The target is a DUF424 domain-containing protein from Candidatus Woesearchaeota.

Target sequence: MSFVVTRKDLPEGSILVITDKEVLGKVFVEGKKQLDLSKPFYHGEEKTIEKIKEEIKSTYILHLSGENSVSLGVELGLVDNNRIIWIQNVPHAEVVLEKWS

Starting minibinder sequence: QKKYFIYPIGMRKYGDEIVYIFFVRDRKTGKKILVAYVSKKELTEDEIEEVQDEIEEMVENGELDLSKPNDVQVISNHKLSDELIEFAKSIIQ

In silico complex, binder last:
């Protein structure tokens, strides 16, 4: 299983974008919902789970696309399985990792 | 220096509409909100900057409420269906 990862640095922390290699570059449409994984936003480098876990520690916003990426987020307790968005059997989740008040 | 950090953090298409999610942080107080800007077209980098300026102005004028950090506040320059408003609020968990 291969994860393509990019990181976008903000003053508050990073946006970490994790996408399954097998769905990267594709566009998924179901009804009115669209998930366009062809955008440069998703371009990045392959990384191991160990490296991803390390980078998550400084991550404020997490984007997960694909079965393996979203399953990783669920396994780590970061993603509510009941709030995953599915488009043509491709799961996607966007998560704010730090709560605010 | 600017009073607010305003960053685009996500984009999702819904029919002919495009929902842009912005993170907004008051630099002085640390208060944070999420703002969904709904557009009928994909925005250029210059247009994203214009939206950032509009969001800043709306925060300063009280049209966006920094005291509601758990709400996604939805804005646009056109009429939105209730369905689209609910979608925009559902994008981020």
């Amino acid at each position: 299983m291969s994860f393509v990862v990019t990181r976008k640095d903000l003053p508050e922390g990073s946006i970490l974008v994790i996408t399954d290699k097998e769905v990267l570059g594709k566009v998924f449409v179901e009804g009115k919902k669209q998930l366009d994984l062809s955008k440069p936003f998703y371009h990045g480098e392959e990384k191991t789970i160990e490296k991803i876990k390390e980078e998550i520690k400084s991550t404020y916003i997490l984007h997960l696309s694909g079965e393996n990426s979203v399953s990783l987020g669920v396994e780590l307790g970061l993603v509510d399985n009941n709030r995953i968005i599915w488009i043509q059997n491709v799961p996607h989740a966007e998560v704010v990792l730090e709560k605010w008040s | 220096q600017k009073k607010y950090f305003i960053y685009p953090i996500g984009m999702r298409k819904y029919g002919d509409e495009i929902v842009y999610i912005f993170f907004v942080r008051d630099r002085k107080t640390g208060k944070k909100i999420l703002v969904a800007y709904v557009s009928k077209k994909e925005l250029t980098e210059d247009e994203i900057e214009e939206v950032q300026d509009e969001i800043e102005e709306m925060v300063e004028n009280g049209e966006l409420d920094l005291s509601k950090p758990n709400d996604v506040q939805v804005i646009s320059n056109h009429k939105l269906s209730d369905e689209l408003i609910e979608f925009a609020k559902s994008i981020i968990q």

All structures here, and all gains, losses and ties in binding, are computed rather than measured.

## Variant 1: K32→R

Of the starting design and the K32→R variant, the better predicted binder is the variant. Binder position 32 lies in the third strand, where lysine and arginine both rest against target W100. Arginine's flat guanidinium group may suit the tryptophan ring better, though the contact alone does not establish this. Elsewhere, binder I92 gains contact with target V95, and the backbone of binder P69 loses a hydrogen bond to target W100. The change is kept, and this variant becomes the incumbent.

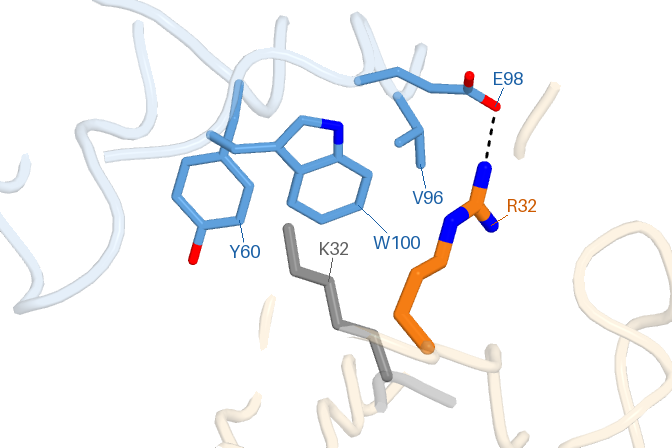
K32→R, with the old side chain in gray, the new one in orange, and target Y60, V96, E98 and W100 in blue. The close-ups each come from a single predicted structure, whose polar contacts are dashed; the text goes by what most predictions agree on, which may be fewer bonds.

## Variant 2: F87→D

Scoring F87→D suggests much poorer binding to the target. F87, in the binder's second helix, lies against target K33, whereas aspartate hardly reaches it. An acid beside a lysine looks attractive, but no salt bridge forms. The likely lesson is that this lysine offers its hydrocarbon stem as a surface, which a large ring can cover and a short, charged side chain cannot.

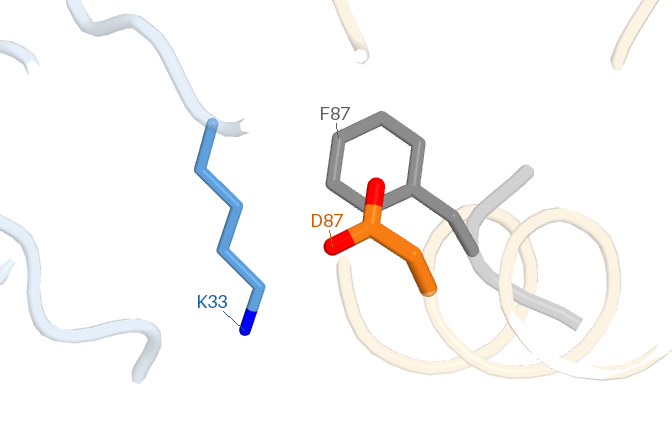
F87→D, shown with target K33.

## Variant 3: K13→R

With K13→R, the binder is predicted to bind about as strongly as the incumbent. In the binder's first strand, K13 touches target Q34 and pairs with it backbone to backbone. Arginine still touches Q34 and makes a hydrogen bond to it, though of a different kind. It also leaves a positive charge near target K39, so any repulsion there probably persists. K13 stays.

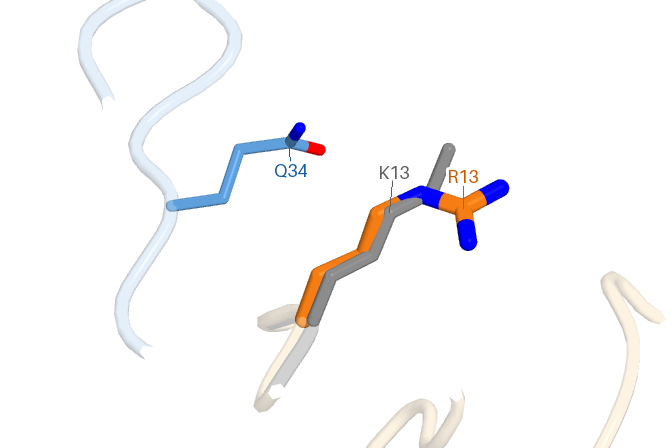
K13→R, shown with target Q34.

## Variant 4: L34→I

As for L34→I, predicted binding is much like the incumbent's. Both side chains reach target V96 from the binder's third strand. They are equally large and similarly hydrophobic, and this contact seems indifferent to where the branch falls. The incumbent keeps L34.

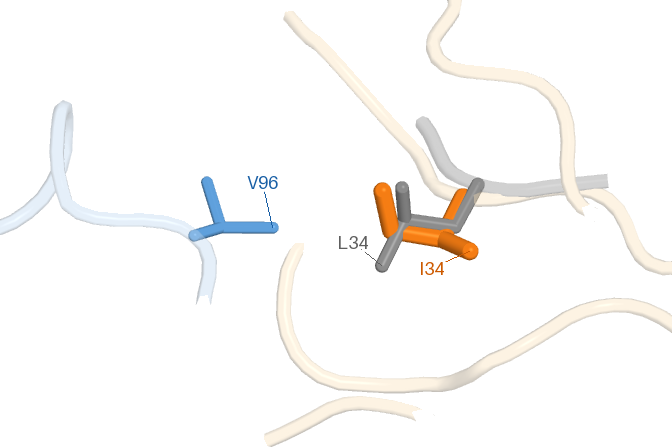
L34→I, shown with target V96.

## Variant 5: Y7→L

The modeled complex suggests that Y7→L loosens binding relative to the incumbent. Y7, in the binder's first strand, spans target L10 and P11, while leucine reaches only L10. Aromatic rings often sit well against proline, and the smaller side chain probably covers this part of the target less fully. A new salt bridge between binder R27 and target E12 does not make up the difference.

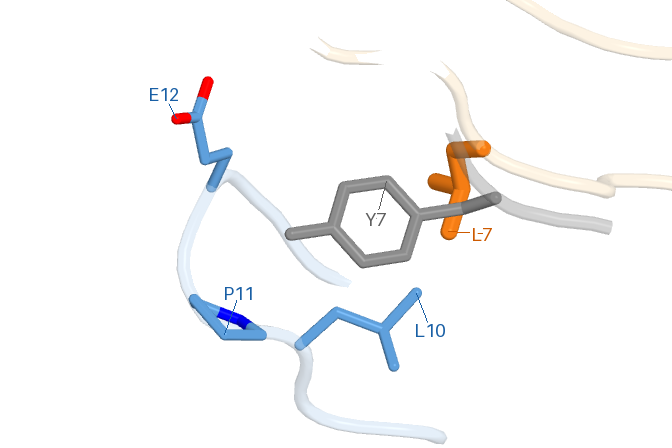
Y7→L, shown with target L10, P11 and E12.

## Variant 6: I91→Y

Between the incumbent and the I91→Y variant, the better predicted binder is the incumbent. I91, in the binder's second helix, only grazes target I85 and E94. Tyrosine settles against both and reaches target H92 as well. However, neighboring binder I92 loses contact with target V95 and V96, and the salt bridge from binder E42 to target K39 disappears. The bulky ring may win its own contacts by displacing more useful ones.

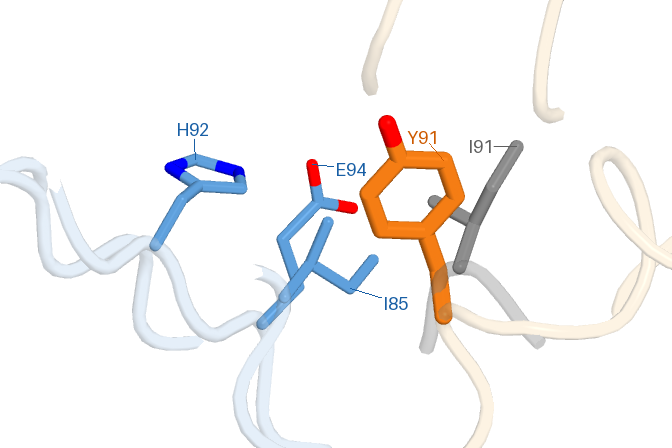
I91→Y, shown with target I85, H92 and E94.

## Variant 7: L34→F

Scoring L34→F points to far weaker binding. Like leucine, phenylalanine meets target V96, while binder Y7 loses contact with target P11 and binder I92 with target V95. These shifts do not fully explain so large a drop. Since isoleucine is tolerated at this third-strand position, a reasonable inference is that the space accepts a medium aliphatic side chain but not a large, rigid ring.

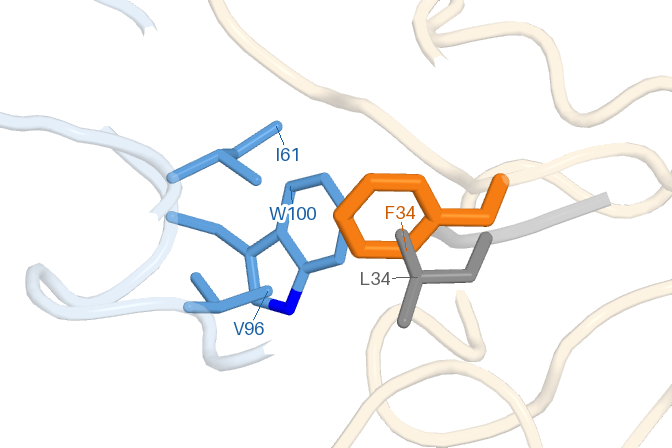
L34→F, shown with target I61, V96 and W100.

## Variant 8: Q93→M

With Q93→M, the binder is expected to bind more weakly than the incumbent. Q93, the binder's last residue, forms hydrogen bonds to the backbone of target D80 and R83, lies against R83 and V95, and pairs its own backbone with target E94 and V96. Methionine only brushes R83 and V96, and binder I92 also loses its hold on target R83 and E94. The glutamine amide, which methionine lacks, appears to anchor the whole tail.

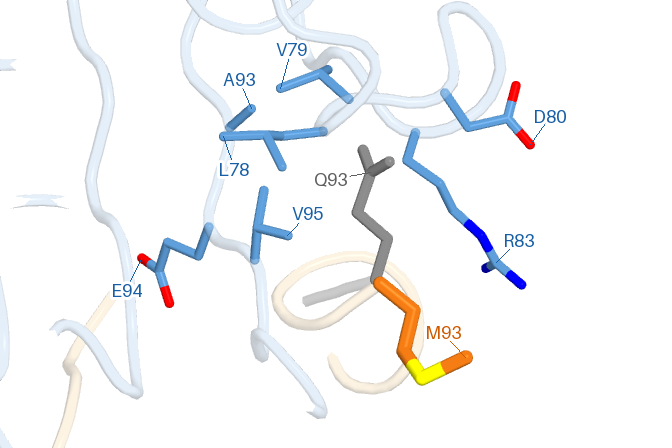
Q93→M, shown with target residues including D80, R83, E94 and V95.

## Variant 9: F23→N

For F23→N, computed binding is about the same as the incumbent's. F23, in the binder's second strand, contacts target Y60 and W100. Asparagine gives up W100 but stays against Y60 and adds a hydrogen bond to it. Binder R25 and R32 also gain hydrogen bonds to Y60, and R32 gains one to the backbone of target E98. These polar contacts plausibly offset the lost ring, but with no net gain, F23 stays.

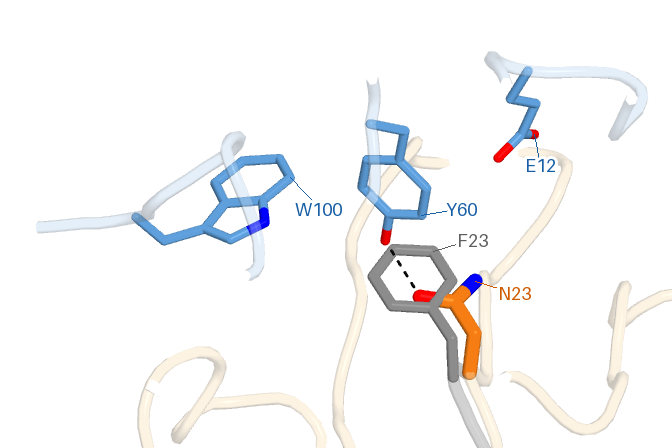
F23→N, shown with target E12, Y60 and W100.

## Variant 10: I91→L

The modeled complex suggests that I91→L leaves binding essentially unchanged. Like isoleucine, leucine makes only glancing contact with target I85 and E94 from the binder's second helix. Taken with the tyrosine result, this suggests a peripheral position where a similar aliphatic residue is harmless and a larger ring is costly. I91 is retained.

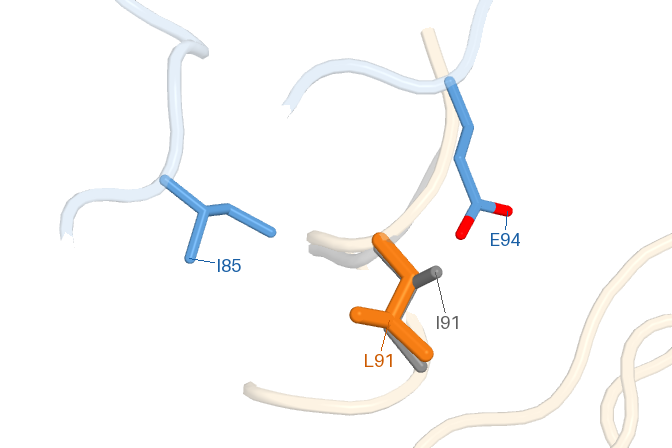
I91→L, shown with target I85 and E94.

## Variant 11: R25→L

Of the incumbent and the R25→L variant, the prediction favors the incumbent. Both side chains touch target E12 from the binder's second strand, but only arginine can complement its negative charge, as it does through a salt bridge in the starting design. Binder F5 also loses contact with E12. Placing a hydrophobic group beside this acid is the probable cost.

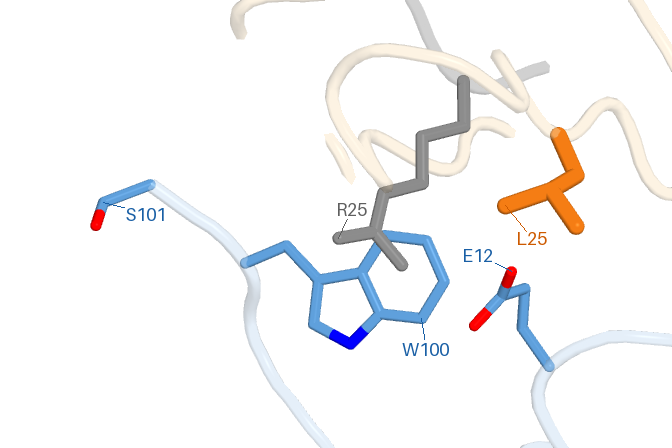
R25→L, shown with target E12, W100 and S101.

## Variant 12: F23→P

Scoring F23→P suggests poorer binding. Proline keeps the contact with target Y60 and loses the one with W100. Asparagine loses W100 too without a net penalty, so that alone is an unlikely explanation. Proline offers no compensating hydrogen bond to Y60, and its constrained backbone, which lacks an amide hydrogen, may distort the binder's second strand.

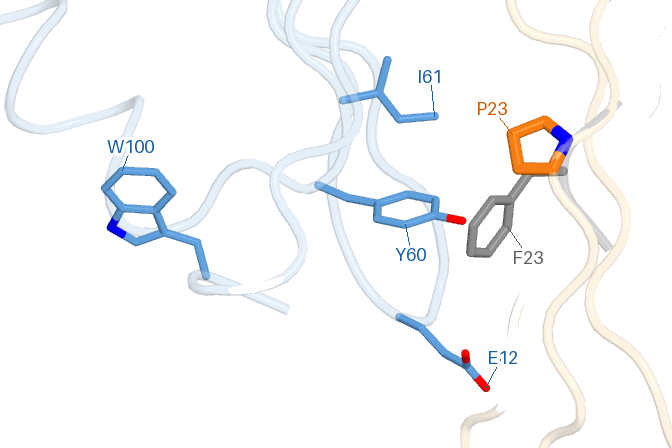
F23→P, shown with target E12, Y60, I61 and W100.

## Variant 13: G15→D

With G15→D, the binder is predicted to bind less strongly than the incumbent. G15 sits in the loop after the binder's first strand and makes a backbone hydrogen bond with the backbone of target K32. Aspartate preserves this bond and adds contact with the lysine, but forms no salt bridge. The local contacts do not explain the loss; the loop may need a backbone shape that glycine adopts most easily.

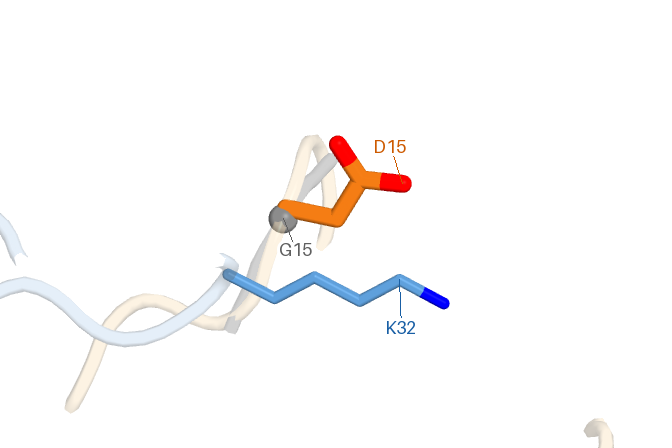
G15→D, shown with target K32.

## Variant 14: G15→L

As for G15→L, the modeled binder holds the target more loosely than the incumbent does. Leucine likewise keeps the backbone bond and leans against target K32. An acidic and a hydrophobic side chain thus both add contact and both fare worse, which supports the inference that this loop benefits from glycine's conformational freedom.

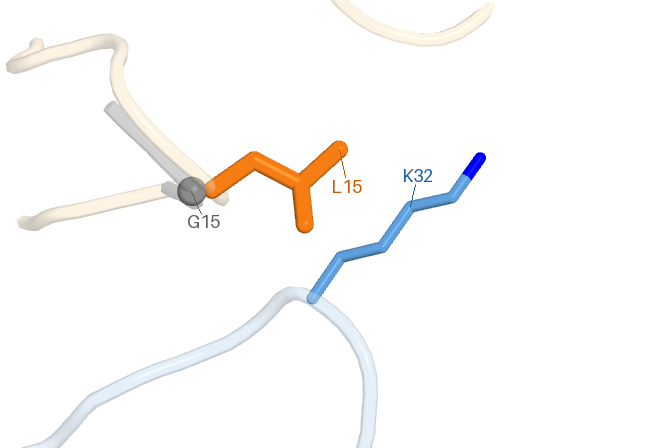
G15→L, shown with target K32.

## Variant 15: F87→A

The modeled complex suggests that F87→A weakens binding relative to the incumbent. The ring's contact with target K33 is gone, and alanine finds no lasting partner on the target. Alanine suits helices well, so the missing ring is the likely cause. Aspartate's larger penalty here may reflect the added burden of its charge and its poorer fit in a helix.

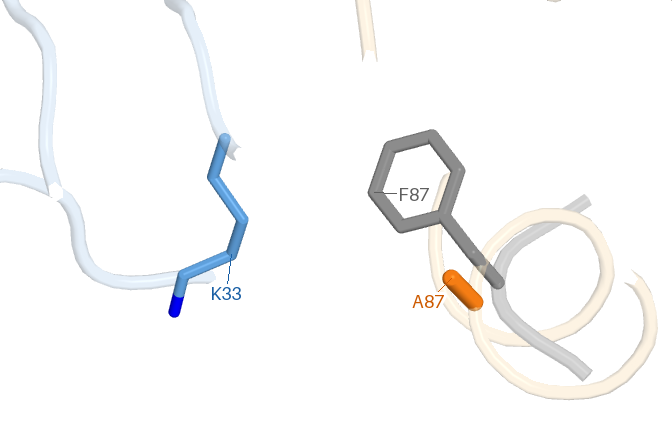
F87→A, shown with target K33.

## Variant 16: G10→S

Between the incumbent and the G10→S variant, the better predicted binder is the variant, by a wide margin. G10, in the binder's first strand, scarcely meets target H63 and E94. Serine makes a hydrogen bond to E94, and its small hydroxyl probably supplies a partner for the carboxylate without crowding the strand.

Other contacts shift too. Binder R27 gains a salt bridge with target E12, and binder Q93 gains contact with target V79. Binder K13 loses its backbone pairing with target Q34, while binder Y7 and R25 no longer nestle against target P11 and E12, respectively. The R27 and Q93 gains also appear in variants that do not improve, which points to the serine's own bond as the main benefit. The change is kept.

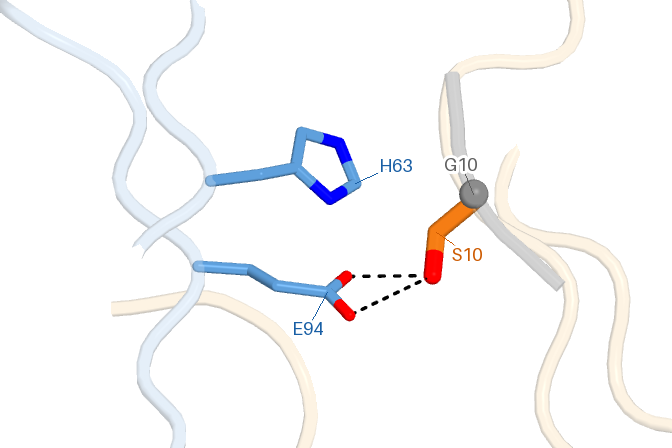
G10→S, shown with target H63 and E94.

## The resulting design

The best design overall carries K32→R/G10→S and is predicted to bind far better than the starting design, with a confidently modeled interface.

Final sequence: QKKYFIYPISMRKYGDEIVYIFFVRDRKTGKRILVAYVSKKELTEDEIEEVQDEIEEMVENGELDLSKPNDVQVISNHKLSDELIEFAKSIIQ

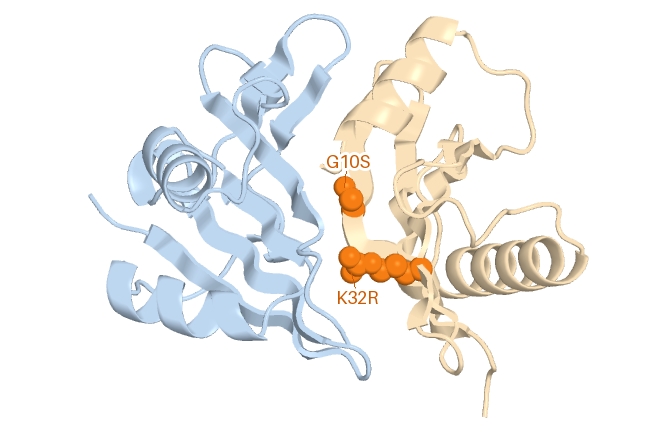
The final complex, with the target in pale blue, the binder in pale orange and the side chains changed by K32→R/G10→S as orange spheres.

## What this target wants from a binder

The predictions favor a first strand that combines hydrophobic cover with well-placed polar groups. Binder position 7 prefers tyrosine to leucine near target L10, and position 10 benefits greatly from a small hydrogen-bond donor facing target E94. Binder I9, against target I15 and I61, and binder R12, salt-bridged to target E94, also sit in the modeled interface, though neither is varied. The following loop does best with glycine at 15.

Elsewhere on the binder, they favor arginine at 25 beside target E12, arginine at 32 near target E98 and W100, and a medium aliphatic residue at 34 against target V96. Phenylalanine at 87 covers target K33, and glutamine at 93 ties the tail to the target's backbone. There is some latitude: binder position 13 accepts lysine or arginine, 23 accepts phenylalanine or asparagine, and 34 and 91 accept leucine or isoleucine.

The predictions argue against aromatic bulk at binder positions 34 and 91, proline at 23, a small or acidic residue at 87, and hydrophobic replacements for the polar side chains at 25 and 93. Extra contact alone is a poor guide, as positions 15 and 91 show: a new side chain is expected to help when it suits its partner's chemistry and the backbone can accommodate it.